User: The target is the small subunit of a phage terminase from Bacillota.

Target sequence: MSMSPEQKEVNKIIKNTIKEMQEVNTYKPQFDATVKIYAETQQIYNRAYKDFIISGGKMMEEYTNNSGFTNIRKTATYLAIENLRSDLVNYRNILGLTPLGLKKINDEMKAKKKTSKLTQVMSKNG

Starting nanobody, numbered sequentially along the chain: QVQLVESGGGLVQAGGSLRLSCGASGTTGIIFWMGWYRQASGKQRELVASINPNGFAVYADSVKGRFTISRDNAKNTVYLQMNSLKPEDTAVYYCKAPEIRGKRQDSYWGQGTQVTVSS

Advisor: Every structure and every effect on binding described here comes from computation, not from measurement.

User: What does p.Ile100Leu do in the binder's CDR3?

Advisor: This design is predicted to bind more tightly than the start and becomes the incumbent, the best so far and the base for further swaps. Ile100 rests against target Met59, whereas leucine reaches both Met59 and Met60. Binder Lys103 also picks up target Met60. Moving the branch point away from the backbone probably fits the hydrophobic side chain better to these methionines.

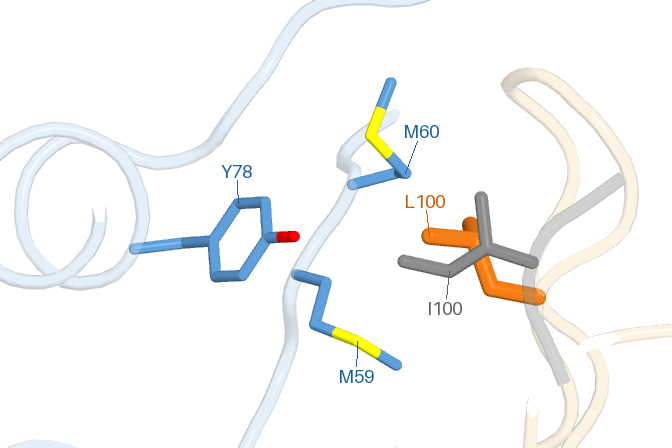
The p.Ile100Leu swap, with the old side chain in gray, the new one in orange, and target Met59, Met60 and Tyr78 in blue. In every panel, a dashed line is a polar contact in that particular model; the text follows the consensus of the predictions, so the two can differ.

User: What about p.Ser50Ile + p.Leu100Tyr?

Advisor: The pair is predicted to bind much more weakly than the incumbent and is dropped. Before the swaps, Ser50 in CDR2 touches target Ile53, and Leu100 lies on the two target methionines. Afterward, the binder cannot be placed reliably. Both replacements are bulkier, so crowding is plausible, but this design cannot separate their effects.

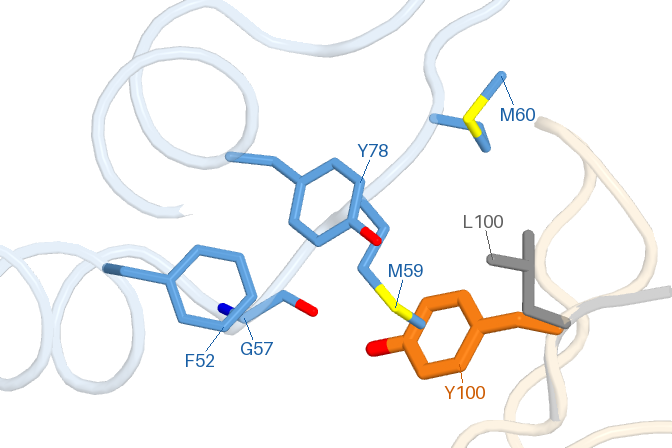
The p.Leu100Tyr swap overlaid on the earlier design's pose, with target Phe52, Gly57, Met59, Met60 and Tyr78.

User: How does p.Trp33Val + p.Val58Glu fare?

Advisor: It is predicted to bind far more weakly, so the incumbent stays. Trp33 in CDR1 covers target Phe52, Ile53 and Gly57 and hydrogen-bonds to the Gly57 backbone. Val58 in CDR2 sits against target Tyr49, Lys50 and Ile53. No dependable pose emerges for the variant. Losing the large ring, putting a charge on a partly hydrophobic patch, or both could be responsible.

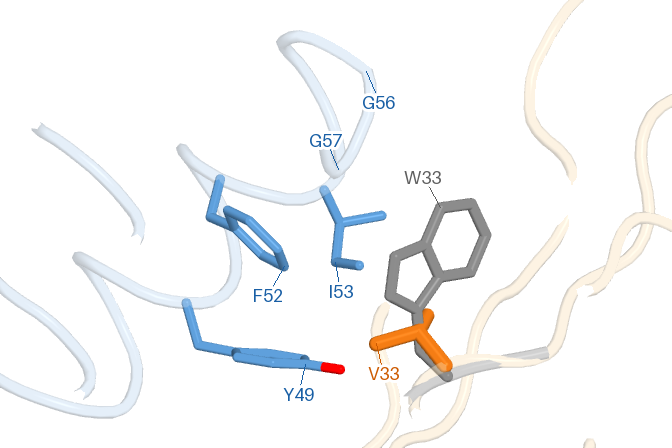
The p.Trp33Val swap laid onto the earlier pose, beside target Tyr49, Phe52, Ile53 and Gly57.

User: And p.Val58Ile?

Advisor: This one is predicted to bind more weakly, and valine is retained. With isoleucine the binding geometry is uncertain, so the fate of the contacts with target Tyr49, Lys50 and Ile53 is unknown. The swap adds just one carbon and preserves the chemistry, which suggests that space here is limited.

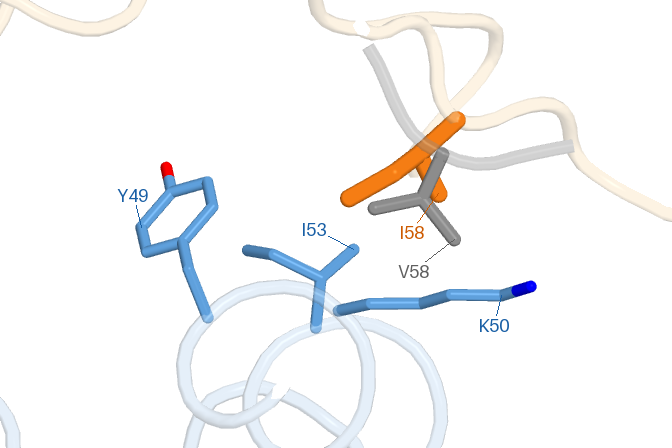
Binder p.Val58Ile with target Tyr49, Lys50 and Ile53.

User: What happens with p.Trp33Phe + p.Phe56His?

Advisor: The design is predicted to bind more weakly and is set aside. Phe33 still meets target Phe52, Ile53 and Gly57, but it lacks tryptophan's ring NH and loses the hydrogen bond to Gly57. In CDR2, Phe56 touches target Asn46 and Tyr49, while histidine keeps only Tyr49.

Elsewhere, binder Ser50 leaves target Ile53, binder Pro98 leaves target Met59, and binder Gln105 trades a hydrogen bond to the target backbone at Met60 for one at Gly57. Either swap could be behind this loosening.

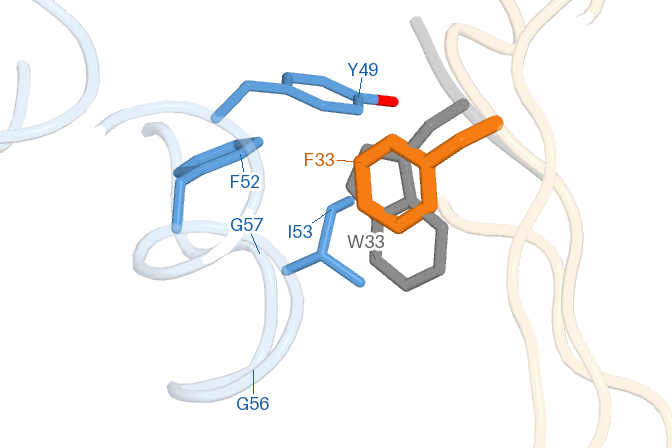
Binder p.Trp33Phe among target Tyr49, Phe52, Ile53 and Gly57.

User: What is the effect of p.Asn52Glu in CDR2?

Advisor: With glutamate, the nanobody is predicted to bind more tightly, making this the incumbent. Asn52 only leans on target Tyr49. Glu52 keeps that contact and also reaches target Tyr45, packing against it and forming a hydrogen bond. The extra length probably helps, as does a carboxylate suited to a tyrosine hydroxyl.

Binder Phe32 also gains target Ile81 and Arg85 while giving up Met59. Binder Trp33 gains target Tyr49, and binder Val58 loses target Ile53.

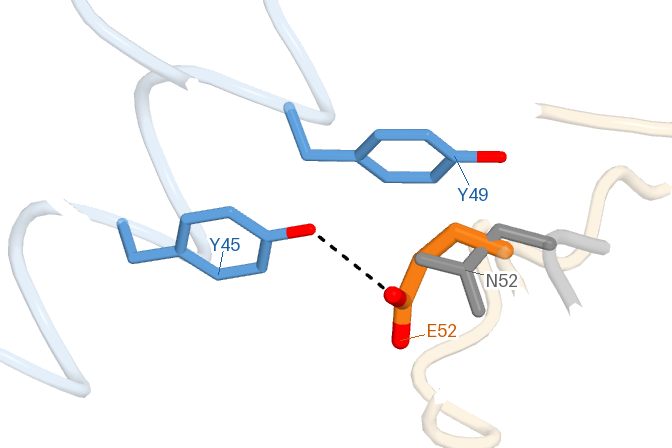
Binder p.Asn52Glu next to target Tyr45 and Tyr49.

User: And p.Asn54Thr, in the same loop?

Advisor: Predicted binding is essentially unchanged, and the incumbent keeps asparagine. Asn54 only grazes target Arg85, and threonine has no consistent partner on the target. The position appears peripheral, with little at stake between these two polar residues.

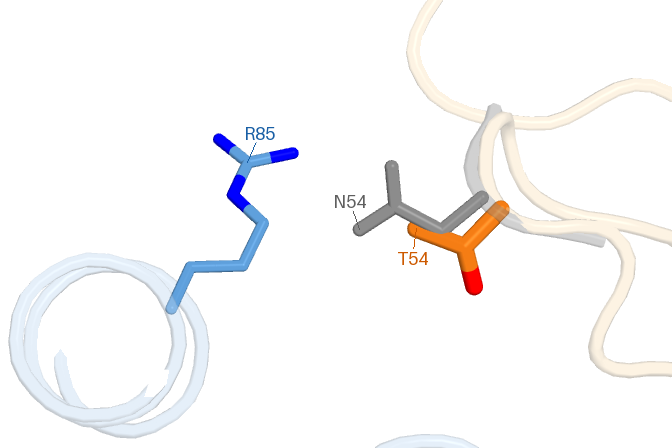
Binder p.Asn54Thr with target Arg85.

User: What does p.Leu100Tyr do on its own?

Advisor: It is predicted to bind much more weakly, so Leu100 stays. Leucine's packing against target Met59 and Met60 gives way to a complex with no reliable arrangement. A rigid, polar-tipped ring may be too large for this spot. Tyrosine could therefore account for the earlier result with p.Ser50Ile, whose own effect remains unknown.

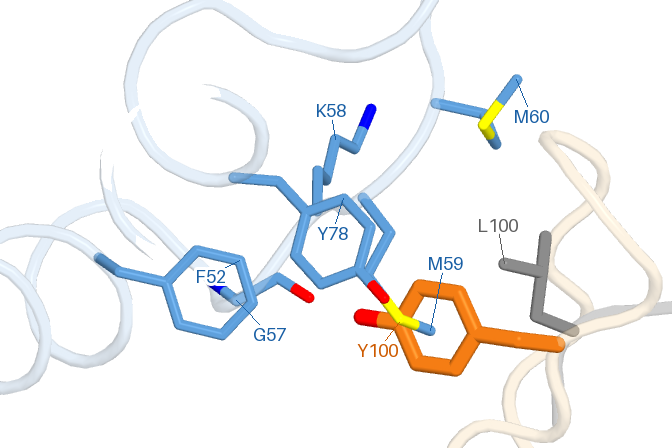
The p.Leu100Tyr swap superimposed on the earlier pose, with target Phe52, Gly57, Lys58, Met59, Met60 and Tyr78.

User: How about p.Phe56Ile?

Advisor: This design is predicted to bind more tightly and takes over as incumbent. Ile56 preserves phenylalanine's contacts with target Asn46 and Tyr49 and adds Tyr45, while binder Val58 regains target Ile53. A compact, branched side chain seems to nestle against this helix better than a flat ring.

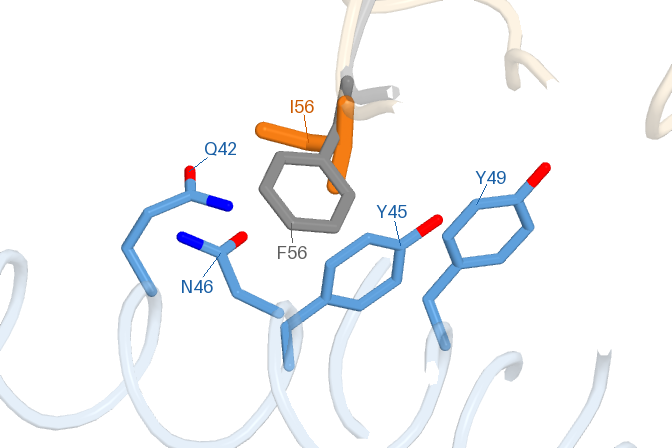
Binder p.Phe56Ile alongside target Gln42, Tyr45, Asn46 and Tyr49.

User: What follows from p.Ile51Pro in CDR2?

Advisor: The proline design is predicted to bind far more weakly and is discarded. Ile51 hydrogen-bonds to target Tyr49 through its backbone, and the variant has no trustworthy pose. Proline lacks a backbone NH and restricts the chain's shape, so it may disrupt that bond or distort the start of the loop.

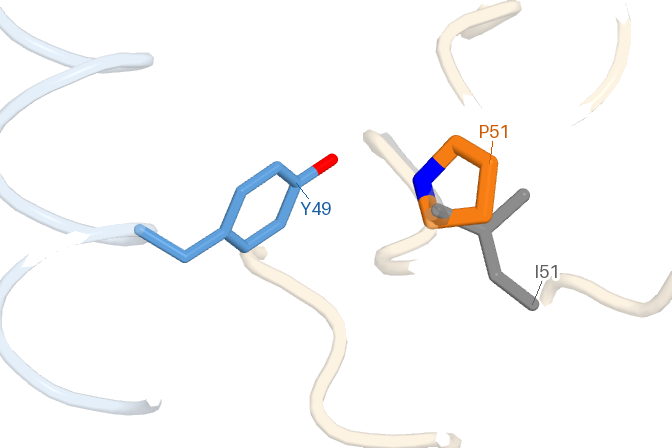
The p.Ile51Pro swap placed on the earlier pose, with target Tyr49.

User: What about p.Phe32Ala in CDR1?

Advisor: With alanine, the binder is predicted to bind much more weakly, and Phe32 remains. Its ring sits among target Tyr49, Phe52, Tyr78, Ile81 and Arg85, whereas alanine touches only Met59. Binder Val58 also loses target Ile53, and binder Gln105 stops packing against target Met60. A methyl group presumably leaves this largely aromatic pocket empty.

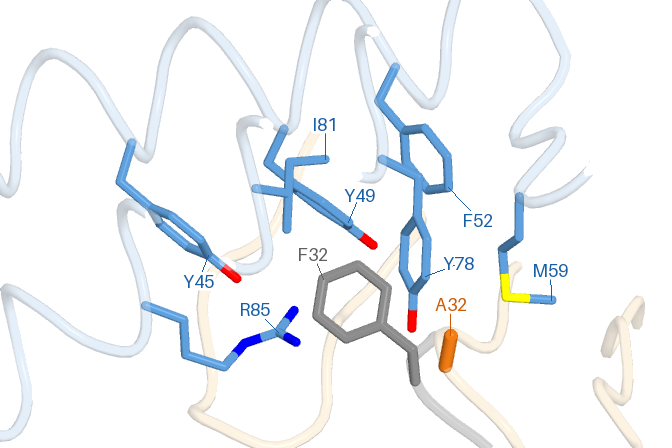
Binder p.Phe32Ala with target Tyr49, Phe52, Met59, Tyr78, Ile81 and Arg85.

User: And p.Phe32Ile?

Advisor: It is predicted to bind more weakly than the incumbent, a milder loss than with alanine, and is not kept. Isoleucine likewise exchanges the ring's contacts for target Met59 alone, and binder Gln105 again loses its packing with target Met60. Binder Glu52 gains a salt bridge to target Arg85, which may soften the loss. The pocket seems to need a ring's size and shape as well as hydrophobicity.

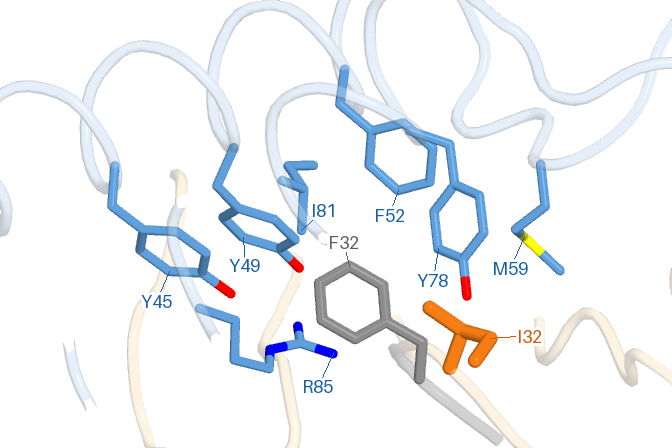
Binder p.Phe32Ile shown with target Tyr49, Phe52, Met59, Tyr78, Ile81 and Arg85.

User: How does p.Val58Asn turn out?

Advisor: The design is predicted to bind far more weakly, leaving the incumbent in place. Valine lies against target Tyr49, Lys50 and Ile53, but asparagine's contacts cannot be assigned with confidence. A polar amide probably suits this patch poorly. Together with the isoleucine result, that points to a need for something both small and nonpolar.

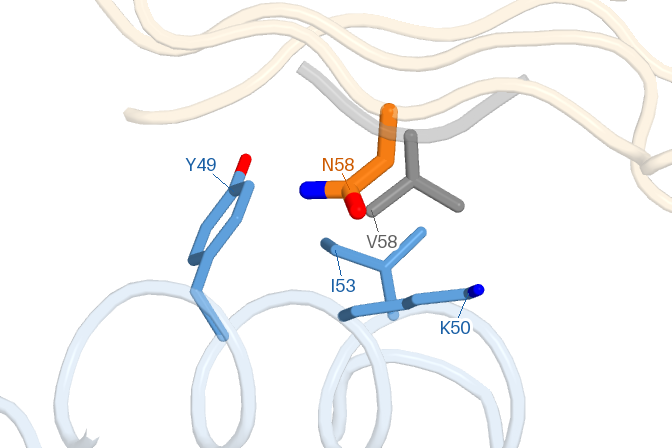
Binder p.Val58Asn beside target Tyr49, Lys50 and Ile53.

User: What comes of p.Ile51Leu + p.Leu100Lys?

Advisor: That combination is predicted to bind much more weakly, and neither swap is carried forward. In the incumbent, the Ile51 backbone bonds to target Tyr49, and Leu100 now touches target Met59, Met60 and Tyr78. The variant settles into no clear pose. Lysine would bring a charge into hydrophobic surroundings, and Leu51 might shift CDR2, but neither effect is isolated.

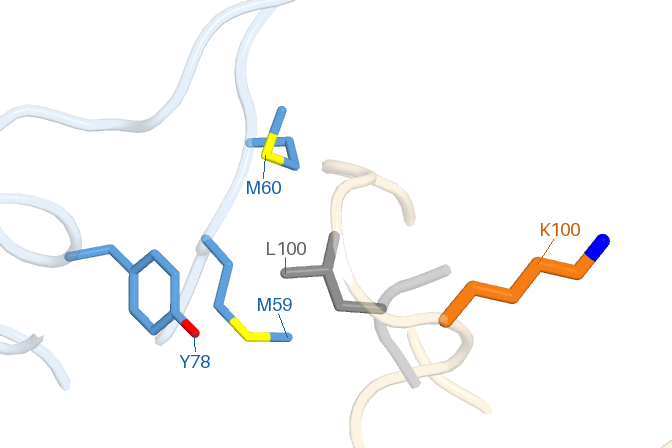
The p.Leu100Lys swap overlaid on the earlier pose, with target Met59, Met60 and Tyr78.

User: And p.Ser50Asp + p.Ile56Thr?

Advisor: This pair is also predicted to bind far more weakly, so the incumbent stands. There, Ser50 hydrogen-bonds to target Tyr49 and touches Ile53, while Ile56 covers target Tyr45, Asn46 and Tyr49. The variant's placement is too uncertain to show new contacts. Burying aspartate's charge could be costly, as could replacing part of isoleucine's nonpolar surface with a hydroxyl.

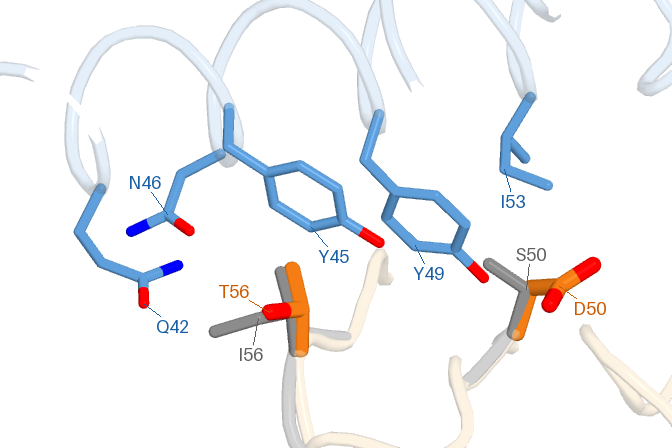
The p.Ser50Asp + p.Ile56Thr swaps laid onto the earlier pose, with target Gln42, Tyr45, Asn46, Tyr49 and Ile53.

User: What does p.Pro53Thr + p.Ile56Val do?

Advisor: The design is predicted to bind more tightly, and both swaps enter the incumbent. Pro53 in CDR2 has no stable target contact, whereas Thr53 hydrogen-bonds to target Arg85. Val56 keeps isoleucine's partners, target Tyr45, Asn46 and Tyr49. Binder Glu52 gains a salt bridge with target Arg85, and binder Pro98 contacts target Met59, although binder Val58 and Leu100 lose target Ile53 and Tyr78, respectively. The polar links to the arginine are a plausible explanation, but neither swap can be credited alone.

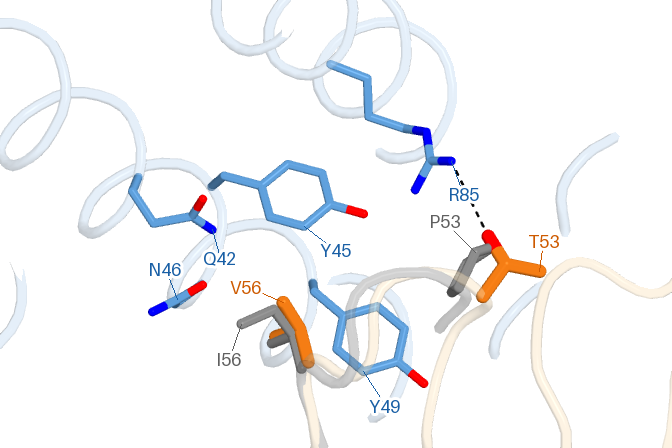
Binder p.Pro53Thr + p.Ile56Val with target Gln42, Tyr45, Asn46, Tyr49 and Arg85.

User: How about p.Trp33Leu?

Advisor: With leucine here, the nanobody is predicted to bind much more weakly, so tryptophan stays. Trp33 spans target Tyr49, Phe52, Ile53 and Gly57 and bonds to the Gly57 backbone. The variant yields no convincing pose. Leucine offers neither the broad ring nor the side-chain donor, and both probably matter, in keeping with the paired designs carrying valine or phenylalanine here.

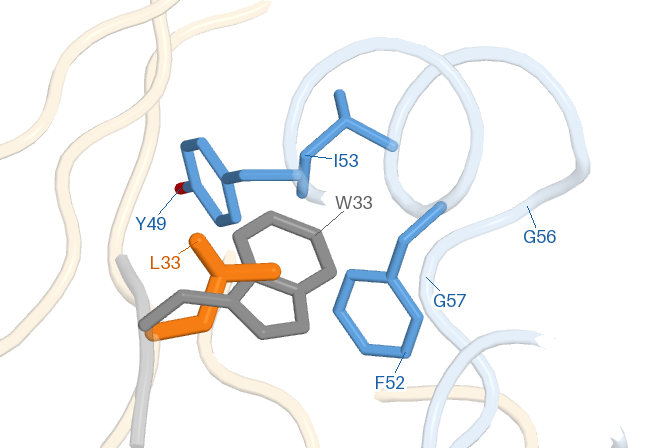
The p.Trp33Leu swap superimposed on the earlier pose, with target Tyr49, Phe52, Ile53 and Gly57.

User: Which design is best overall?

Advisor: The one carrying p.Asn52Glu + p.Pro53Thr + p.Phe56Val + p.Ile100Leu. It is predicted to bind far more tightly than the start, and its interface is modelled with confidence.

Final sequence: QVQLVESGGGLVQAGGSLRLSCGASGTTGIIFWMGWYRQASGKQRELVASIETNGVAVYADSVKGRFTISRDNAKNTVYLQMNSLKPEDTAVYYCKAPELRGKRQDSYWGQGTQVTVSS

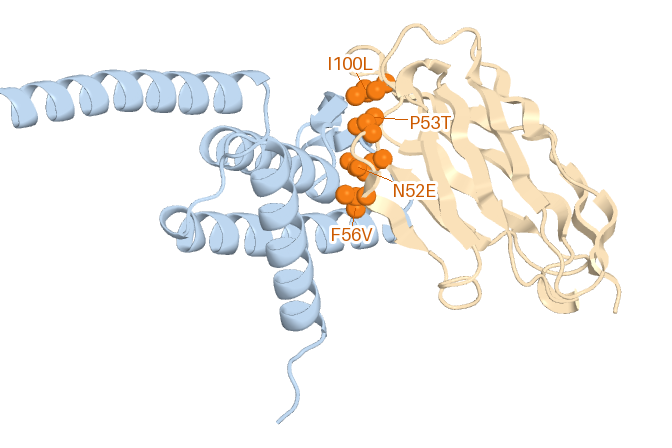
The whole final complex, with the target in pale blue, the binder in pale orange, and side chains that differ from the start as orange spheres.

User: What does this target want from a binder?

Advisor: The predictions favor two aromatic anchors in CDR1. Binder Phe32 fills the pocket lined by target Tyr49, Phe52, Met59, Tyr78, Ile81 and Arg85, while binder Trp33 combines broad packing with a hydrogen bond to the target's Gly57 backbone.

In CDR2, they favor polar groups with specific partners: Ser50 and the Ile51 backbone for target Tyr49, Glu52 for target Tyr45 and Arg85, and possibly Thr53 for that same arginine. Compact nonpolar residues suit the neighboring helix surface, with isoleucine or valine at binder position 56 and valine at 58. In CDR3, leucine is preferred at 100, against target Met59 and Met60, whose backbones bond to binder Gln105.

The predictions argue against shrinking either anchor, and against proline at binder position 51, tyrosine at 100, or a larger or polar residue at 58. Charges at 50, 58 and 100 also look unfavorable, though that evidence comes only from paired swaps.